# Editing a helical minibinder against a phage head-tail adaptor

The target was a phage head-tail adaptor from Bacillota, or possibly one domain of it, and the binder was a 70-residue minibinder.

Target sequence: MEGLKLNTLLELWGMVPFKNELGENDTREGKIKDIWCEVISIGGSVSTISNTEIEYSSVTHKIRCRKLSIKEPSKDMSFKDKEGNKYEVQYFQRDFKKNKFIEFMTKILYE

Starting design: SAEQEAIEEYQYNQRMVRYIQRVLQKGGLSPEDQEHYEQMLRVFQGDRQMVKELIQELRREKRSGHHHHH

Backbone model:
Amino acid sequence: MEGLKLNTLLELWGMVPFKNELGENDTREGKIKDIWCEVISIGGSVSTISNTEIEYSSVTHKIRCRKLSIKEPSKDMSFKDKEGNKYEVQYFQRDFKKNKFIEFMTKILYE
Amino acid sequence: SAEQEAIEEYQYNQRMVRYIQRVLQKGGLSPEDQEHYEQMLRVFQGDRQMVKELIQELRREKRSGHHHHH
């Protein structure tokens, strides 16, 4: 197993610095960078019962990338593919077995 | 350590940059493949630069109070 087949180029979206019309530093949602990922469809999701009872049933895809390709991972981020599908981050975790990777558990929004 | 992890990531991106540059220098690619490898190159070069800046920042934080940016 290679474990390093990050063969899908996605756009990483989140809060980006922006100079507004007055020339002042500001932020808005925007494209942060292109990022190599592995996109893994999670078939037939099974709700994991937790104390919160939230949103595990909405996770559709696991997106893996190298940990240090993202400066500050955040739940407010999303990924976008070339077909315009958006993957909203629900939560993320470090890949315990492969310390150089991070996994995002996402919900796809078809456009 | 955080610095050691960053150095290893820099080296990874450097290897990928060198590989892609050799593929592009060899030539013989279709226009689509050429564009694809050029995009790959840009992404790895950007990641290499970001990690380089992280290494520099980690080293600066160890030398408190010596430099101010801007």

The starting design met the target with two helices. On helix 1, E5, E8 and E9 formed salt bridges with the target's K67, K100 and R66, respectively. E5 also hydrogen-bonded to target N99, E9 lay against target L68, and Y12 rested on R66.

On helix 2, M40, V43 and F44 gathered around W36, a tryptophan in a target strand, with V43 also touching target D34. Binder Q39 met target L9, D47 paired with target K33, and M50 leaned on target S69.

All structures and outcomes were computed rather than measured, with each effect judged by comparing predicted interfaces. Each variant was made from the baseline, meaning the best design up to that point.

## Q39A

Under Q39A, the predicted affinity hardly moved, and the baseline stayed. Shortening this helix 2 glutamine gave up most of its contact with target L9, suggesting that the contact was worth little here.

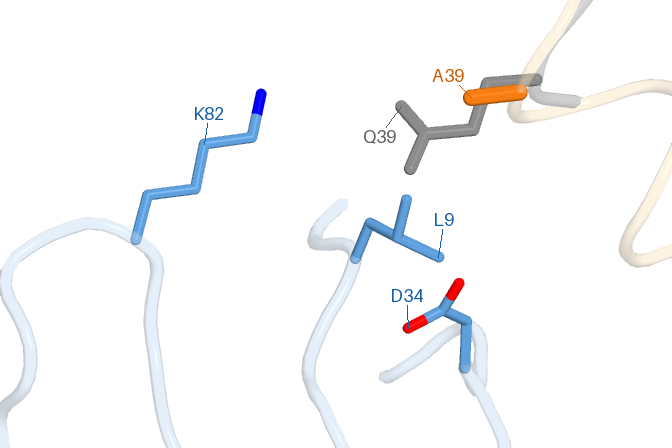
Q39A beside target L9, D34 and K82, with the old side chain gray, the new one orange and target residues blue. Dashes in these pictures mark polar contacts in a single prediction; the text goes by what most predictions agree on, which may be fewer bonds.

## H36F+M40K+Q45L

Against the target, the H36F+M40K+Q45L form was predicted to perform better than the baseline, and replaced it. On helix 2, the binder's H36 had only grazed the target's W36, whereas F36 settled against both that ring and target N7. K40 kept methionine's contact with W36 and added hydrogen bonds to N7 and the backbone of target L6. Lysine suits such a site because its carbon chain can lie along a ring while its amine reaches polar groups.

Position 45 had no stable target contact in either form, and binder F44 lost its contact with W36. This variant alone could not apportion the gain among its edits.

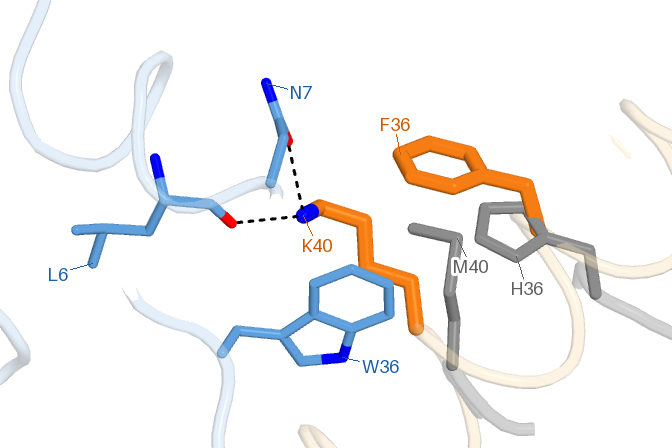
M40K and H36F with target L6, N7 and W36.

## E5A

Compared with the baseline, E5A came out worse in the prediction and was dropped. The helix 1 glutamate had paired with K67 in a target loop, while alanine merely brushed target L68. Losing the charge pair was the likely cost.

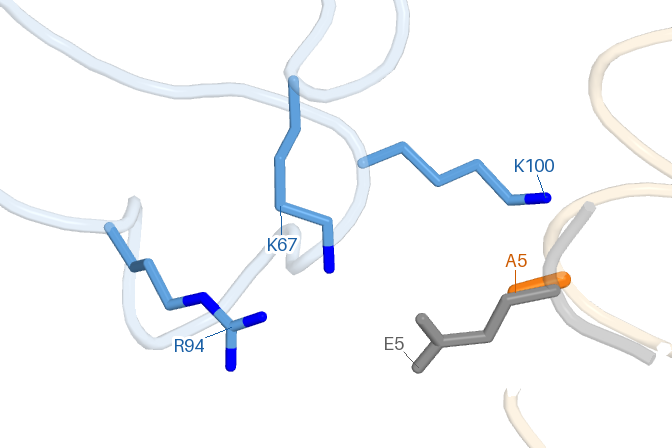
E5A with target K67, R94 and K100.

## Q39A in the F36, K40 and L45 background

With Q39A, the modelled complex now seemed more tightly bound, and the edit was kept. Glutamine had rested on target L9, whereas alanine only skimmed L9 and target W36. These contacts did not explain the gain, though a small residue may have left room for the binder's nearby F36 and K40. An edit that was neutral in one background had helped in another.

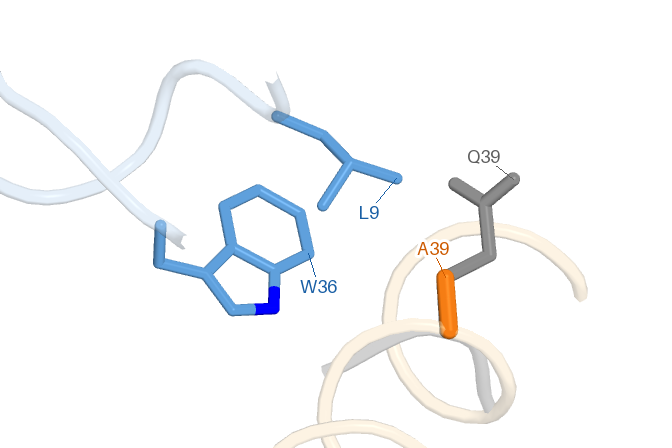
Q39A with target L9 and W36.

## Q49E

Under Q49E, the computed affinity stayed about level, so the edit was not adopted. Neither side chain at this helix 2 position engaged the target steadily, leaving the new charge without an evident partner there.

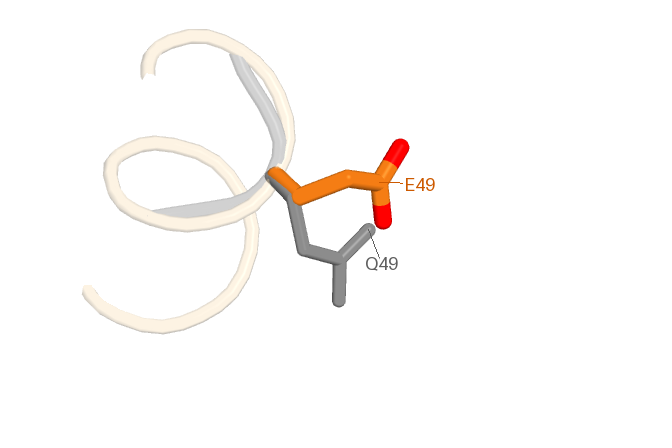
Q49E, with no target residue close enough to draw.

## R18Q+V23I+K40R

The R18Q+V23I+K40R form was predicted to perform far worse than the baseline and was discarded. Positions 18 and 23, on helix 1, made no lasting target contact before or after. R40 retained lysine's contacts with target W36 and the L6 backbone, but lost the hydrogen bond to N7, instead bonding to the backbone of target G3 and touching L4.

Binder F36 also parted from N7, and a salt bridge that the baseline had between binder R42 and target D34 disappeared. Arginine's broader head may have unsettled this patch, although the helix 1 edits could have contributed.

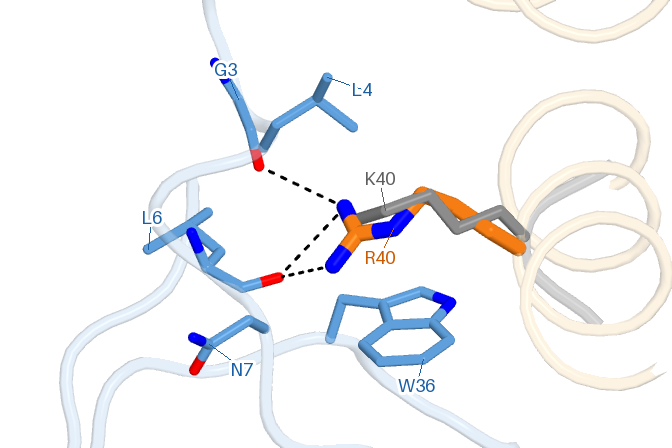
K40R with target G3, L4, L6, N7 and W36.

## I20A

Set against the baseline, I20A gave a better prediction and was carried forward. Neither isoleucine nor alanine at this helix 1 position held a target contact, so the interface offered no explanation. Alanine favors helices, and an effect on the binder's own fold was one possibility.

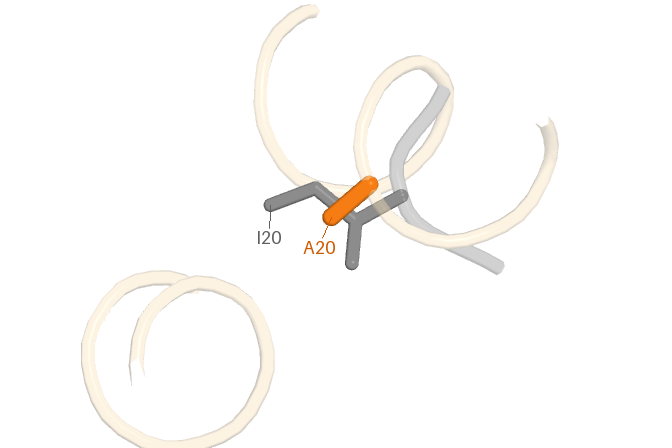
I20A, with no target residue near enough to show.

## E9N

With E9N, the modelled complex seemed more loosely bound, and E9 stayed. Asparagine on helix 1 still touched target L68 but lost both the packing and the salt bridge with target R66, probably because it is shorter and uncharged. A new hydrogen bond from binder D47 to target S69 apparently did not compensate.

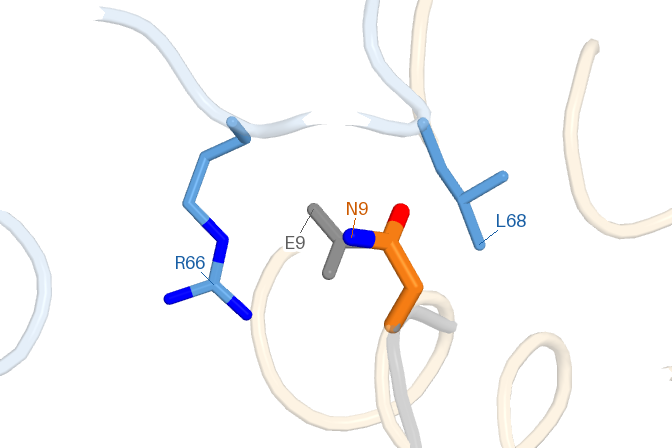
E9N with target R66 and L68.

## E5W+E8D+Y12N

Under E5W+E8D+Y12N, the predicted affinity fell sharply, and the baseline stood. W5 traded the salt bridge to target K67 for packing against K67, N99 and K100. D8 scarcely reached K100, the former partner of E8. Y12 had lain against target G3 and R66, whereas N12 only grazed target E2 and R66. Binder D47 gained a hydrogen bond to target S69.

Helix 1 had lost charge pairing and tyrosine packing together, a plausible cause that could not be pinned on one edit.

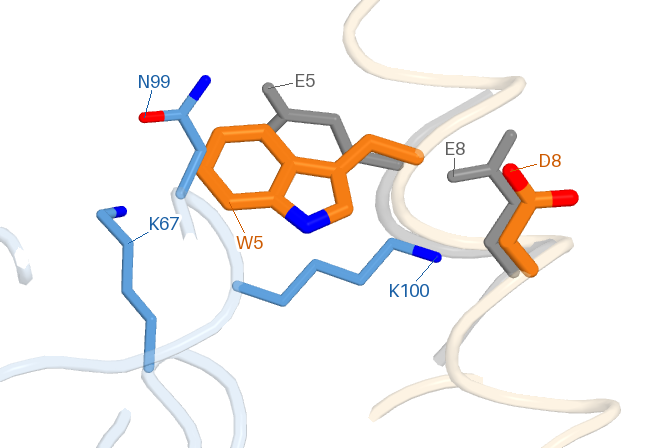
E5W and E8D with target K67, N99 and K100.

## E9I

Against the target, the E9I form was expected to perform far worse than the baseline and was rejected. The prediction could not place the binder reliably, so its new contacts were unknown. Isoleucine has no charge with which to replace glutamate's pairing with target R66.

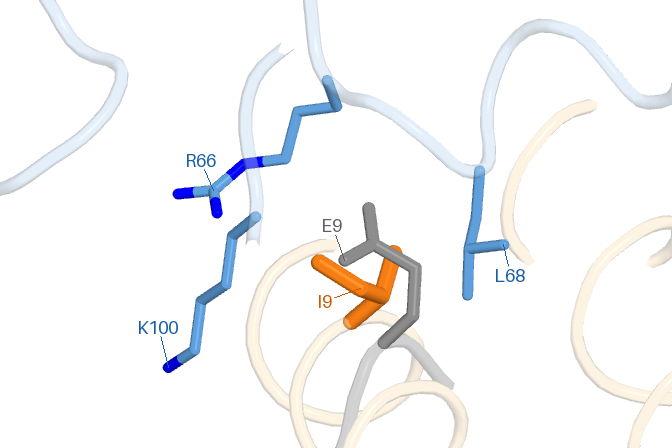
E9I with target R66, L68 and K100.

## A39M+R42W+M50W

Relative to the baseline, A39M+R42W+M50W was computed to be worse and was set aside. Along helix 2, M39 made fuller contact with target L9 than alanine had. W42 gave up arginine's salt bridge to target D34 and found no stable replacement, while W50 lay against target K71 rather than S69. The lost bridge may have mattered, but the added bulk at 39 or 50 could also have been responsible.

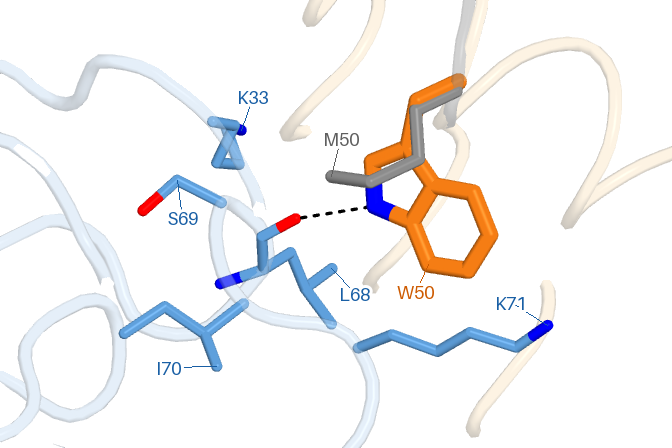
M50W with target K33, L68, S69, I70 and K71.

## K40M

With K40M, the predicted complex seemed far more loosely bound, so lysine remained. Restoring the original methionine preserved contact with target W36 but removed the hydrogen bonds to target N7 and the L6 backbone. Binder F44 returned to W36, while binder F36 lost N7. This reversal isolated the value of K40 in the baseline and suggested that its amine supplied something packing alone could not.

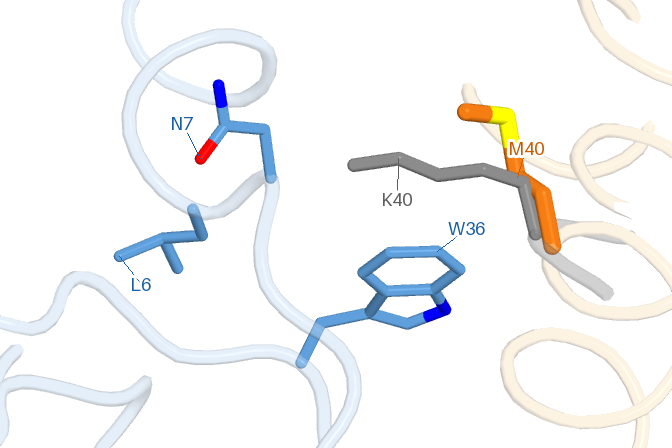
K40M with target L6, N7 and W36.

## E9T

Under E9T, the expected affinity dropped steeply, and the edit was discarded. Threonine kept contact with target L68 but lost R66. Elsewhere, binder D47 packed against and hydrogen-bonded to target S69, and binder L54 reached L68, without rescuing the variant.

Asparagine, isoleucine and threonine all removed the charge at position 9. The latter two also branch near the backbone, which helices tolerate less well and which might explain their larger penalties.

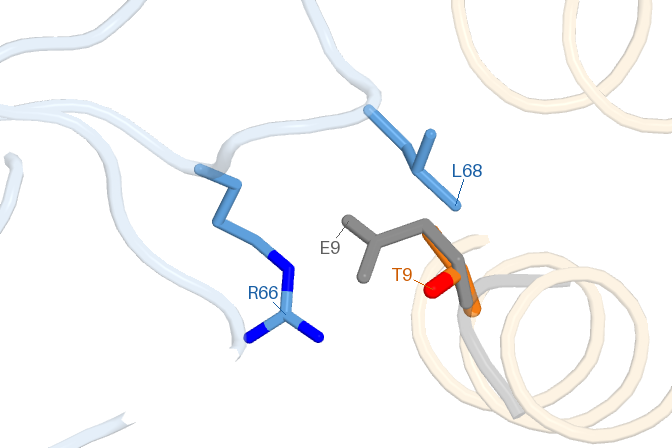
E9T with target R66 and L68.

## K62R

The K62R form was predicted to perform on a par with the baseline and was not retained. The edit conserved a positive charge late in helix 2, where neither residue had a steady partner on the target.

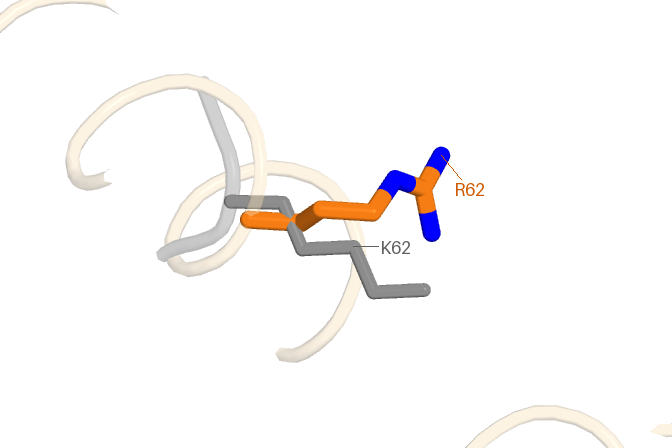
K62R, with no target residue within drawing range.

## V51T

Compared with the baseline, V51T was roughly equivalent in the prediction, and valine stayed. These similarly sized side chains on helix 2 both just brushed target L68, perhaps too lightly for the added hydroxyl to matter.

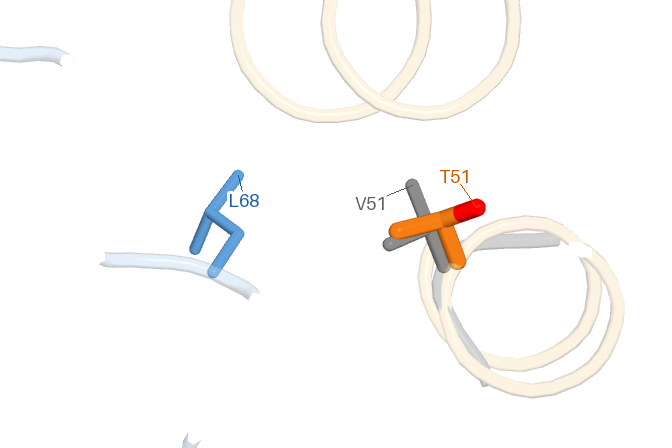
V51T with target L68.

## E8D

With E8D, the modelled complex seemed about as tightly bound as before, and the baseline was unchanged. Aspartate, though shorter, maintained the salt bridge from helix 1 to target K100, whose flexibility may have absorbed the difference. E8D by itself therefore did not account for the large loss under E5W+E8D+Y12N.

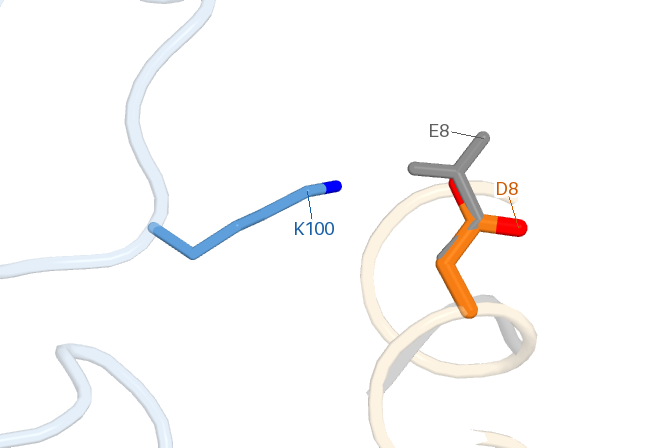
E8D with target K100.

## E5P+E9W+V43I

Under E5P+E9W+V43I, the predicted affinity moved far downward, and the variant was rejected. No dependable binding arrangement emerged from which to read new contacts. The edits removed the acids that had paired with target K67 and R66, put a helix-disrupting proline in helix 1, and enlarged the helix 2 residue facing target D34 and W36. Their separate effects remained unresolved.

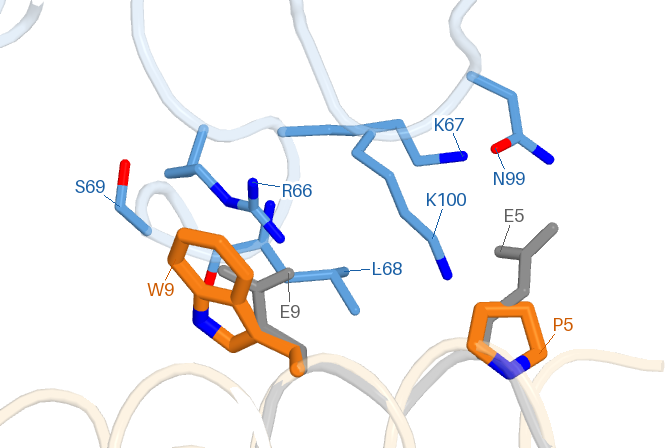
E9W and E5P, laid onto the earlier design's pose, with target R66, K67, L68, S69, N99 and K100.

## The final design

The best design carried I20A+H36F+Q39A+M40K+Q45L. It was predicted to bind far better than the starting design, with a confidently modelled interface.

Final sequence: SAEQEAIEEYQYNQRMVRYAQRVLQKGGLSPEDQEFYEAKLRVFLGDRQMVKELIQELRREKRSGHHHHH

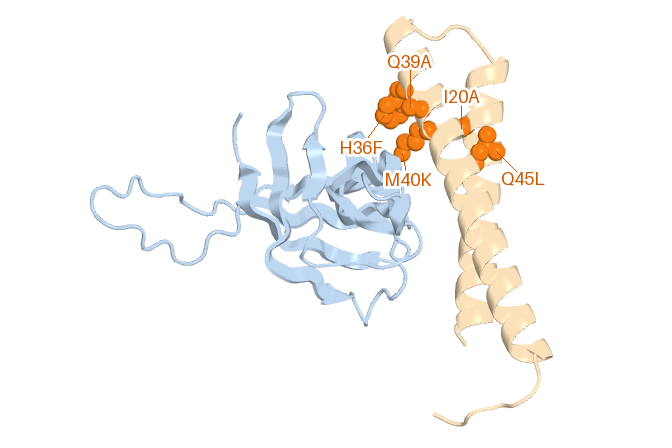
The whole final complex, with the target pale blue, the binder pale orange and side chains that differ from the start as orange spheres.

## What this target wants from a binder

On helix 1, the predictions favored acidic side chains facing the target's basic patch: glutamate at 9 for R66, glutamate at 5 for K67, and either glutamate or aspartate at 8 for K100. Binder Y12 added packing against target G3 and R66.

On helix 2, they favored lysine at 40, lying along target W36 and hydrogen-bonding to N7 and the L6 backbone, with alanine beside it at 39. The rest of this face set aromatic F36 and compact V43 against target W36, basic R42 against target D34, acidic D47 against target K33, and M50 against target S69. Like Y12, these five were never tested individually. Away from the interface, alanine was preferred to isoleucine at 20.

The predictions argued against removing the charge at 5 or 9 and against returning to methionine at 40. They also disfavored combinations containing arginine at 40 or tryptophan in place of a salt-bridging residue, although those edits were not isolated.